Biochemist: The target is the co-chaperone DjlA N-terminal domain-containing protein from Bacteroidales.

Target sequence: MAERSKIDMALSMQFTDTQKGAIVSLIIEMANVDNEVSLHELRESNLINAELAITDEIFTMGRALDVGFAVEIMRHMSDKQKLYVAQLLTRMIDADSKVDDNEISFLNWVCRQTGADILLEREP

Starting binder sequence: SKLEELEEKVAELLEEAQNGGDIEEVEEKLEELFKEYKEETGDDAPLLEALVEHFLWRIAYAKRRAAR

In silico complex, binder last:
């Protein structure tokens, strides 16, 4: 019973609809940073949408959401949420065998704007 | 799985569009793929279709800017 409660806590890290829209905006922008989309990026984007239970309504909002506004929404997330979103963006970069400088730059920019970079560098 | 097969075929069509393929022909082939998938599985795959539609739009937009 107590172990099931910890699973419920992990699910409580789920995002609001507005926050999910922000994540969609960031993922789509990452996938299109160099105007090319690979099979791996397409698959990873689809997996992320399923993991977050993205609906058509949330996707429609997120694809239309300005990236700057998406970053502002992410800035107000909890520390655990920020680290999770940074992990999602990292998964997009690792989706193929070829590391793209533009994708790394976008990830670094997002993490810098939202404070996630400080969380990733925090001492034990 | 049927979804993994659909994803592969979709990615091939998006790559065709990226490499100079006719956007309208790619759109037609994509529609056919999603219809076949629905017929085989009963699933519309609406989020995958929306992703693909968005990515194709971005490809078409970039081509129009480059052709200028």
């Amino acid at each position: 019973m107590a172990e099931r409660s910890k699973i419920d806590m992990a699910l409580s890290m789920q995002f609001t609809d507005t926050q999910k829209g922000a994540i969609v905006s960031l993922i789509i922008e990452m996938a299109n940073v160099d105007n090319e989309v690979s099979l791996h990026e397409l698959r990873e984007s689809n997996l992320i949408n399923a993991e977050l239970a993205i609906t058509d309504e949330i996707f429609t909002m997120g694809r239309a959401l300005d990236v700057g506004f998406a970053v502002e929404i992410m800035r107000h997330m909890s520390d655990k949420q920020k680290l999770y979103v940074a992990q999602l963006l990292t998964r997009m970069i690792d989706a193929d065998s070829k590391v793209d400088d533009n994708e790394i730059s976008f990830l670094n920019w997002v993490c810098r704007q939202t404070g996630a970079d400080i969380l990733l560098e925090r001492e034990p | 799985s049927k979804l993994e097969e659909l994803e592969e075929k979709v990615a091939e069509l998006l790559e065709e569009a990226q490499n100079g393929g006719d956007i309208e022909e790619v759109e037609e082939k994509l529609e056919e793929l999603f219809k076949e998938y629905k017929e085989e599985t009963g699933d519309d795959a609406p989020l995958l279709e929306a992703l693909v539609e968005h990515f194709l739009w971005r490809i078409a937009y970039a081509k129009r800017r480059a052709a200028r």

Structural biologist: Every structure and binding outcome we discuss is a computational prediction, not a measurement.

Biochemist: What does D43R, in a loop of the binder, do?

Structural biologist: Predicted binding is weaker, so the starting design remains the parent. The substitution reverses a charge, but neither sequence can be placed reliably on the target, leaving no contacts to explain the drop.

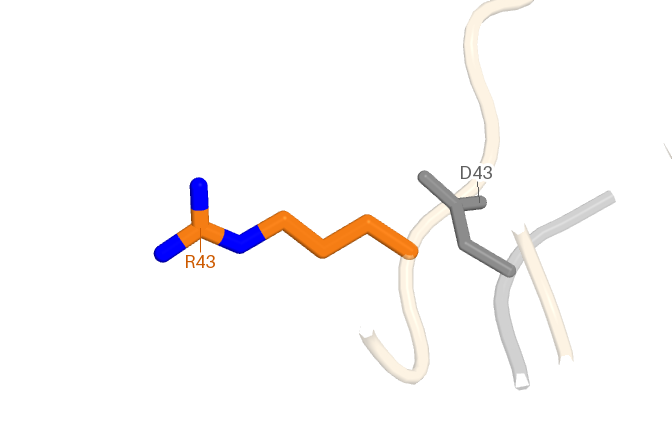
Binder substitution D43R, old side chain gray and new one orange; target residues, blue in close-ups, are too distant to appear here. Only one of the repeated predictions is pictured each time, with dashes for its possible hydrogen bonds; the discussion ignores those that don't recur across predictions.

Biochemist: What about A11H+P46Y, in helices 1 and 3?

Structural biologist: The modelled interaction gets stronger, and this variant becomes the parent. A defined binding mode appears: H11 lies against target S38 and L39 and hydrogen-bonds to the backbone of V37 and L39, while Y46 rests on target D56. The larger side chains may give each helix a foothold, though I can't divide the credit.

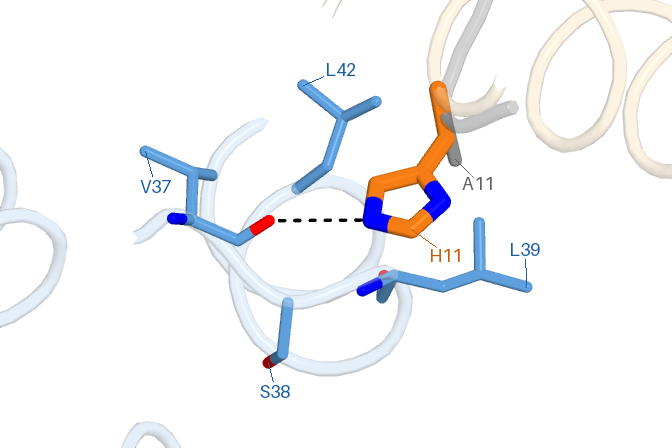
A11H with target V37, S38, L39 and L42.

Biochemist: How does H11L+L47F+L51W compare with that?

Structural biologist: It is expected to be a much weaker binder. In the parent, L47 touches target N49, A50 and I54, and its helix 3 neighbour L51 touches target S45, N46 and F59. The variant has no dependable placement. Leucine cannot make histidine's side-chain hydrogen bonds, and two aromatic rings may crowd the interface.

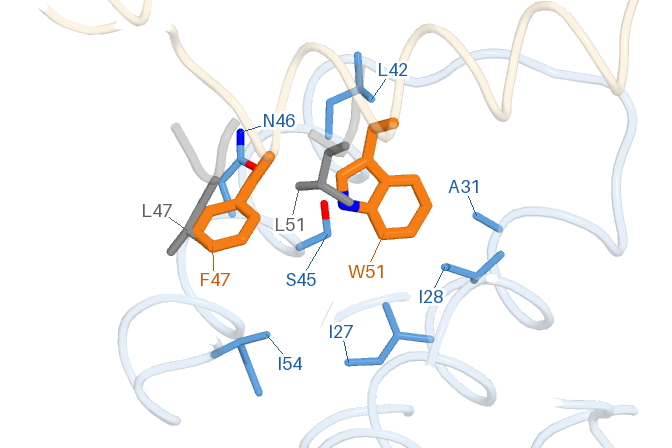
L47F and L51W among target I27, I28, A31, L42, S45, N46 and I54.

Biochemist: And E4R, early in helix 1?

Structural biologist: Predicted binding is essentially unchanged, so the parent stays. Either residue touches target R43 and makes a backbone hydrogen bond with it. Arginine brings like charges together, apparently at little cost.

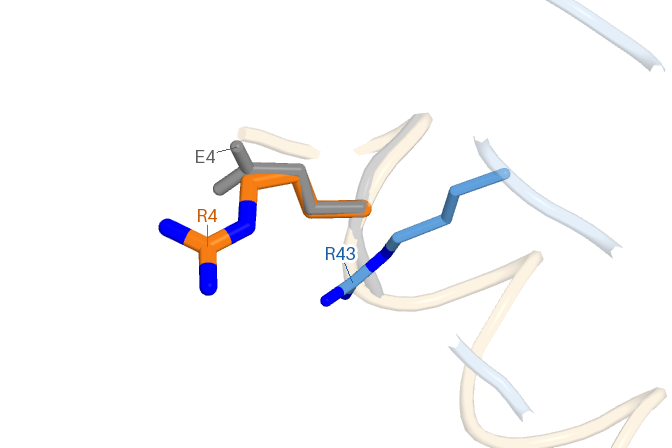
E4R beside target R43.

Biochemist: What happens with Q18W, at the other end of that helix?

Structural biologist: Predicted affinity is about the same, and Q18 is retained. Glutamine's hydrogen bond to the backbone of target N35 gives way to tryptophan lying against N35 and E36, perhaps an even trade.

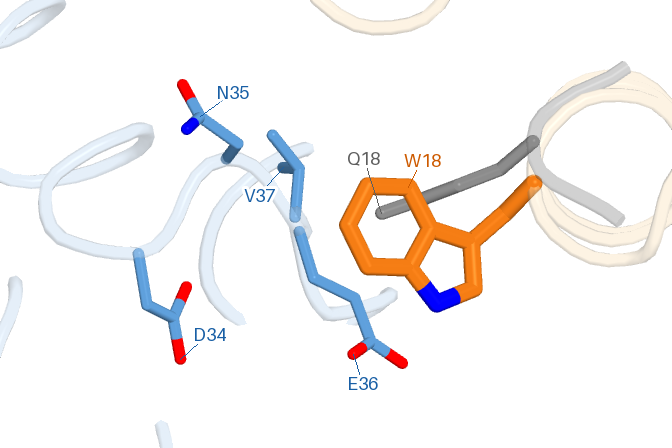
Q18W with target D34, N35, E36 and V37.

Biochemist: What about E7K, also in helix 1?

Structural biologist: Predicted binding is greatly reduced. E7 sits against target R43, forms a salt bridge with it and hydrogen-bonds to target N46. With lysine, the binder's position becomes uncertain, probably because attraction to R43 turns into repulsion.

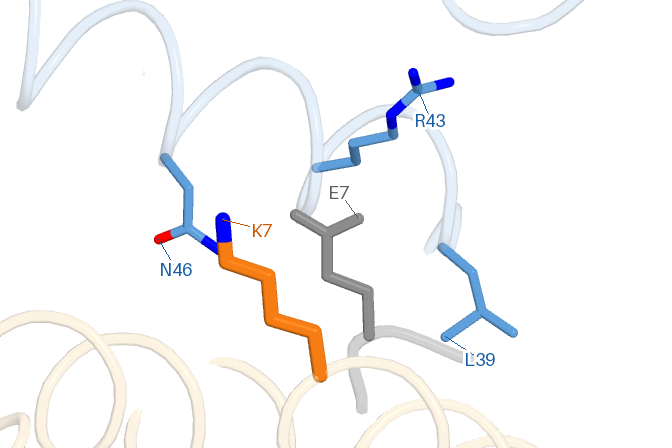
E7K with target L39, R43 and N46.

Biochemist: How does E4H+R58L fare?

Structural biologist: The modelled interaction is about as strong as before, and neither substitution is kept. H4 preserves the contacts with target R43. In helix 3, L58 still touches target N32 but gives up arginine's salt bridge to target E29, and binder F55 loses contact with N32. That bridge seems dispensable in this parent.

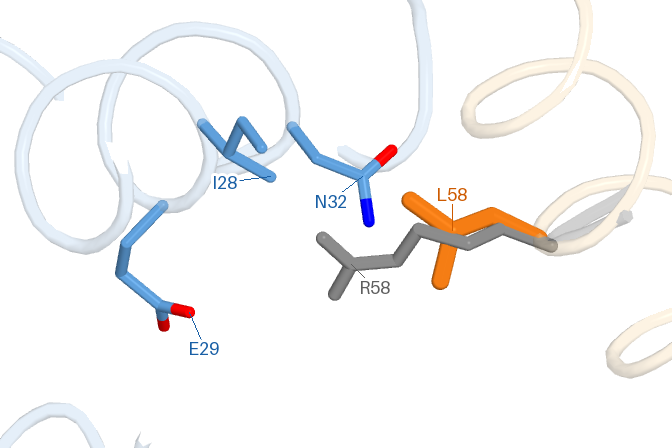
R58L with target I28, E29 and N32.

Biochemist: What does L48M do in helix 3?

Structural biologist: Predicted affinity is much higher, making this the new parent. Methionine touches target L42 and N46, as leucine does, although a backbone hydrogen bond to N46 disappears. The binder also shifts: its L3, V10 and L14 now meet target N46, L42 and V37, respectively. It gives up hydrogen bonds from E4 to target R43 and from H11 to target V37, along with L47's contact with target I54. Flexible, unbranched methionine may let the helices settle so that more nonpolar surface is buried.

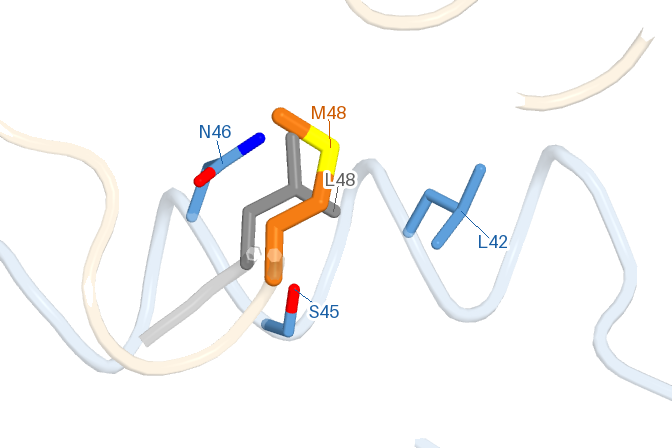
L48M with target L42, S45 and N46, the old binder superimposed on the new pose.

Biochemist: And V10E+R58E on that background?

Structural biologist: Predicted binding is far weaker, with no reliable arrangement of the complex. In the parent, V10 leans on target L42, while R58 touches target N32 and hydrogen-bonds to its backbone and to N35. Burying a charge against leucine is probably costly, and glutamate cannot donate arginine's hydrogen bonds. Either could be responsible.

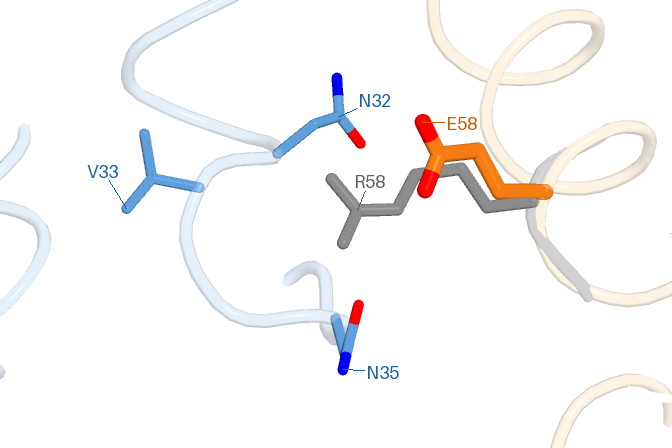
R58E with target N32, V33 and N35, the variant superimposed on the parent's pose.

Biochemist: What comes of H11A+Y46L?

Structural biologist: The modelled interaction gets much weaker. The parent's H11 covers target S38 and L39, and its Y46 covers target T55, D56 and F59. With both shortened, no clear binding mode remains. These are the positions whose substitution first produced one, which suggests that at least one ring is an anchor.

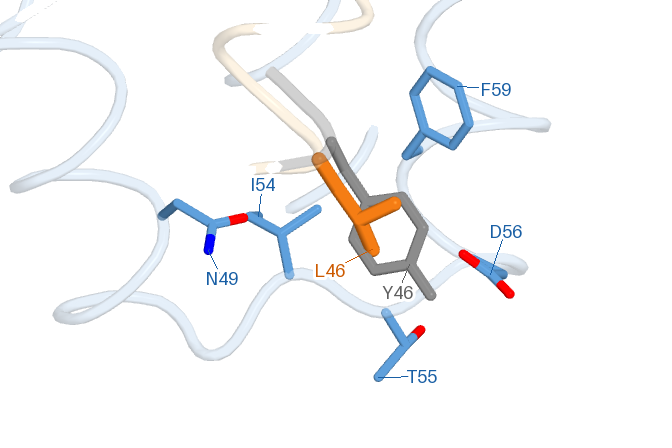
Y46L with target N49, I54, T55, D56 and F59.

Biochemist: What about E7L?

Structural biologist: Predicted affinity is far lower. Leucine touches target L42 and R43, but the salt bridge to R43 and hydrogen bond to N46 are gone. Binder V10, H11 and L14 also lose their respective contacts with target L42, S38 and V37. Together with E7K, this suggests that glutamate's polar bonds hold helix 1 in place, and merely avoiding a positive charge is not enough.

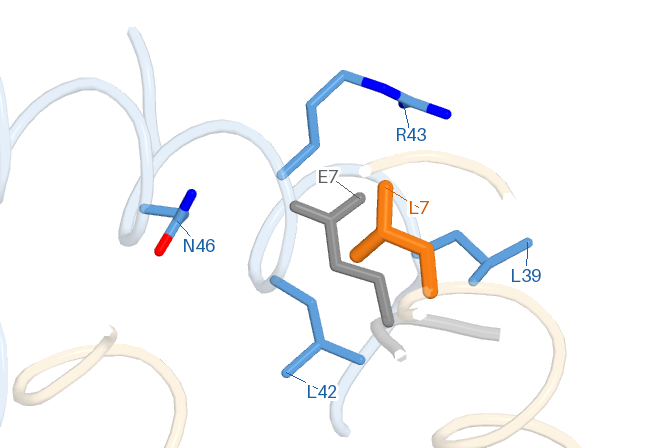
E7L with target L39, L42, R43 and N46.

Biochemist: How does Y46W+L47G+L51A turn out?

Structural biologist: It is expected to be a far weaker binder, and its placement is unresolved. Alongside the parent's Y46, L47 nestles among target V24, S45, I48 and N49, with a backbone hydrogen bond to N49, and L51 meets target I28 and A31. Glycine and alanine would leave much of that space empty, and glycine may loosen the helix. Tryptophan's own effect can't be separated.

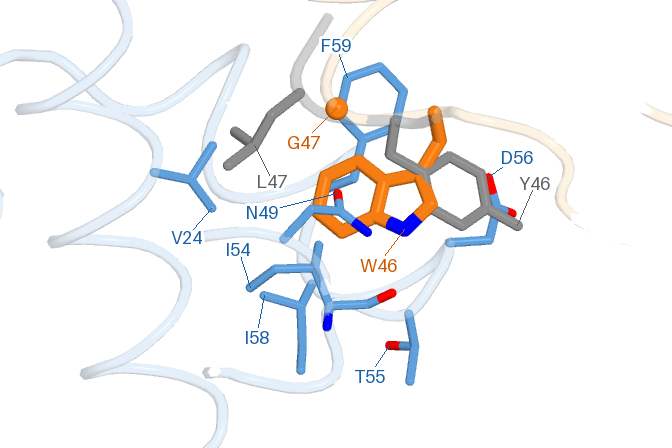
Y46W and L47G, superimposed on the parent's pose, near target residues including V24, N49, D56 and F59.

Biochemist: And L51I alone?

Structural biologist: Predicted binding is improved, and the substitution is carried forward. Isoleucine keeps the contacts with target I28 and A31, reaches V37 and gains a backbone hydrogen bond to N32. It is the same size as leucine, so its different branching probably fits this nonpolar patch better.

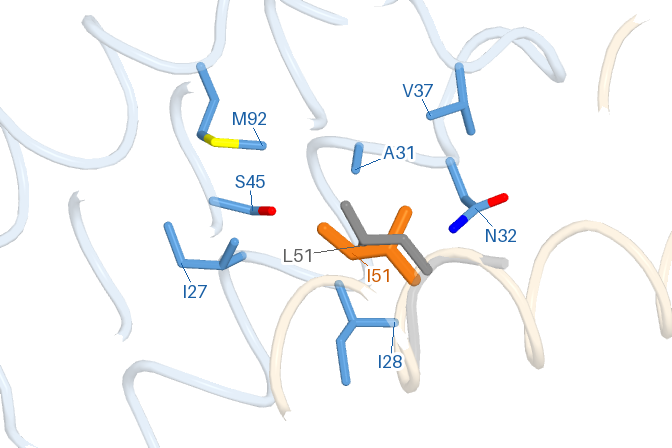
L51I among target residues including I28, A31, N32 and V37.

Biochemist: What does L47F do by itself?

Structural biologist: Predicted binding is sharply reduced. Phenylalanine retains leucine's contacts with target V24, I27, S45, I48 and N49 and adds I54, while binder E8 loses touch with target L39. Those changes don't readily explain so large a drop. The ring may be too bulky for the site.

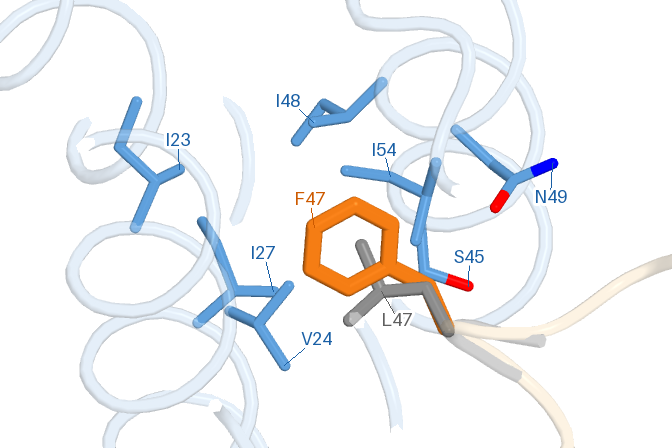
L47F among target I23, V24, I27, S45, I48, N49 and I54.

Biochemist: What about A50G, within the binder's helix 3?

Structural biologist: Predicted affinity is higher, and this becomes the parent. Alanine rests against target I28 and F59, whereas glycine only grazes them. The contacts offer no clear reason, and glycine usually destabilizes helices. Removing the methyl group might relieve a tight fit.

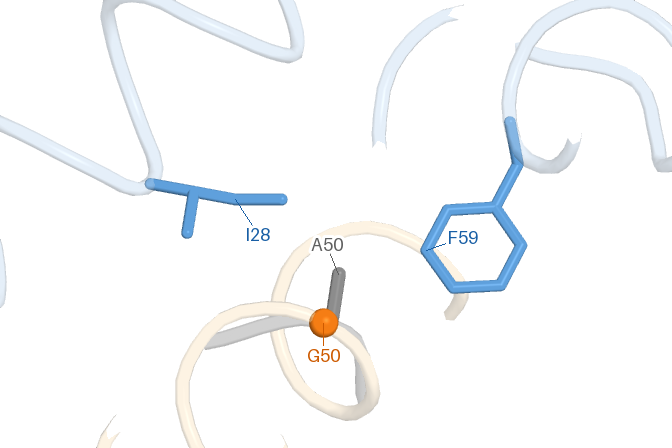
A50G beside target I28 and F59.

Biochemist: How does Q18R+H54T+Y61E compare?

Structural biologist: Predicted binding is stronger, and all three are kept. R18 exchanges glutamine's hydrogen bond to the backbone of target N35 for contact and a salt bridge with E36. In helix 3, T54 touches target I28 and N32, as histidine does, and neither residue at 61 engages the target consistently. Binder F55 gains contact with target N35, while R58 stops packing against target N32 and forms a salt bridge to E29. Better charge pairing is a plausible reason, but no substitution is tested alone.

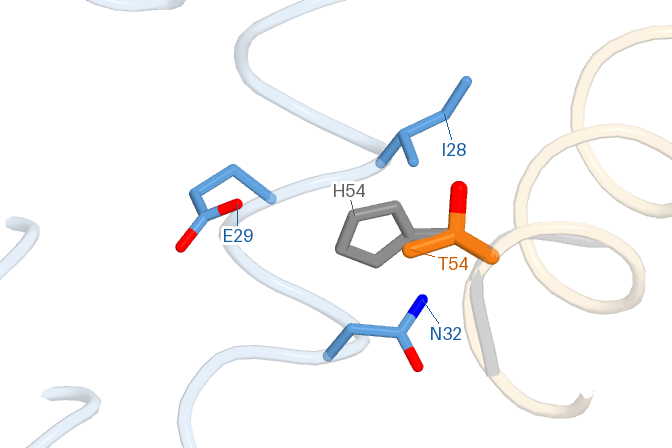
H54T with target I28, E29 and N32.

Biochemist: And D44P, in the loop before helix 3?

Structural biologist: Predicted affinity stays about level, so D44 remains. Aspartate only brushes target N49 and proline makes no lasting contact, so little seems to be at stake.

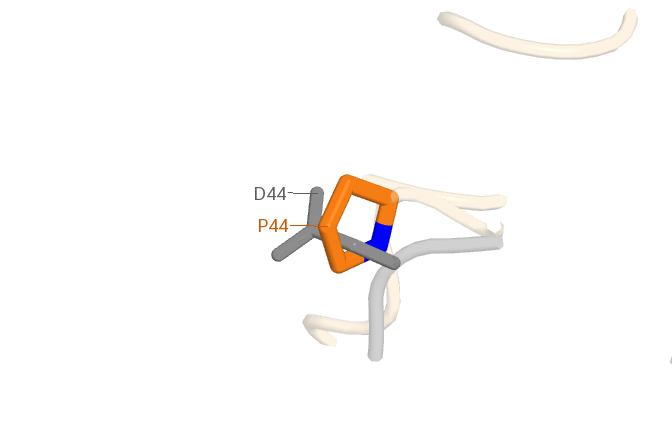
D44P, with no target residue near enough to show.

Biochemist: What does D43R do in this parent?

Structural biologist: Predicted binding is effectively unchanged, and the substitution is not adopted. Neither residue has a stable partner on the target. Its penalty in the starting design doesn't recur, so the effect appears to depend on the background.

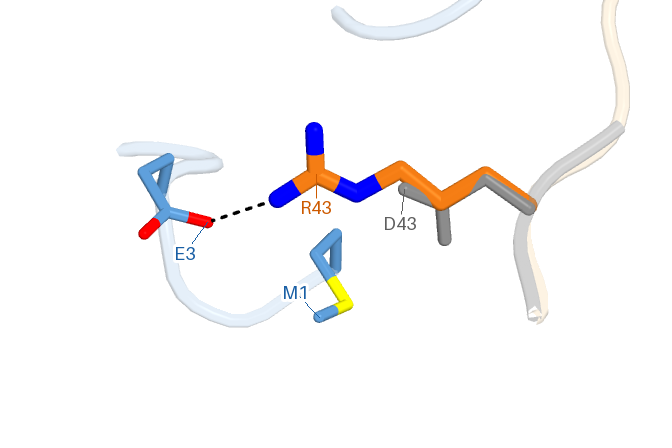
D43R with target M1 and E3.

Biochemist: Which design is best overall?

Structural biologist: The one carrying A11H+Q18R+P46Y+L48M+A50G+L51I+H54T+Y61E, which is expected to be a much stronger binder than the start and has a confidently modelled interface.

Its sequence is: SKLEELEEKVHELLEEARNGGDIEEVEEKLEELFKEYKEETGDDAYLMEGIVETFLWRIAEAKRRAAR

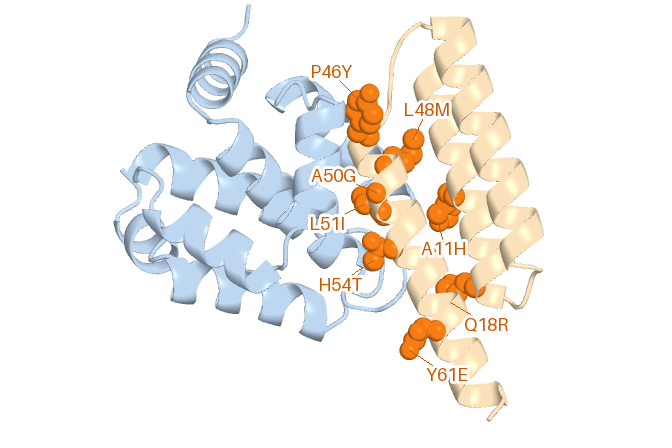
The whole final complex, target pale blue and binder pale orange, with side chains that differ from the start as orange spheres.

Biochemist: So what does this target want from a binder?

Structural biologist: The predictions favor two helices with closely fitted nonpolar side chains, bordered by complementary charges. On helix 1, they favor glutamate at 7, paired with target R43 and N46, with E8 also bridging to R43. Binder V10, H11 and L14 cover target L42, S38, L39 and V37, and R18 pairs with target E36.

On helix 3, they favor leucine at 47 near target V24, I27 and I48, flexible methionine at 48 against target L42 and N46, tiny glycine at 50, and isoleucine at 51 against target I28, A31 and V37. Aromatic Y46 lies on target I54 through D56 and F59, and F55 on the target's N35 to V37 loop. Binder E53 and R58 pair with target R63 and E29, though the individual value of these rings and charges is untested.

The predictions argue against losing the acid at 7 or putting phenylalanine at 47. From combined substitutions, they also disfavor shrinking 47 and 51, removing the rings at 11 and 46 together, and placing acids at both 10 and 58.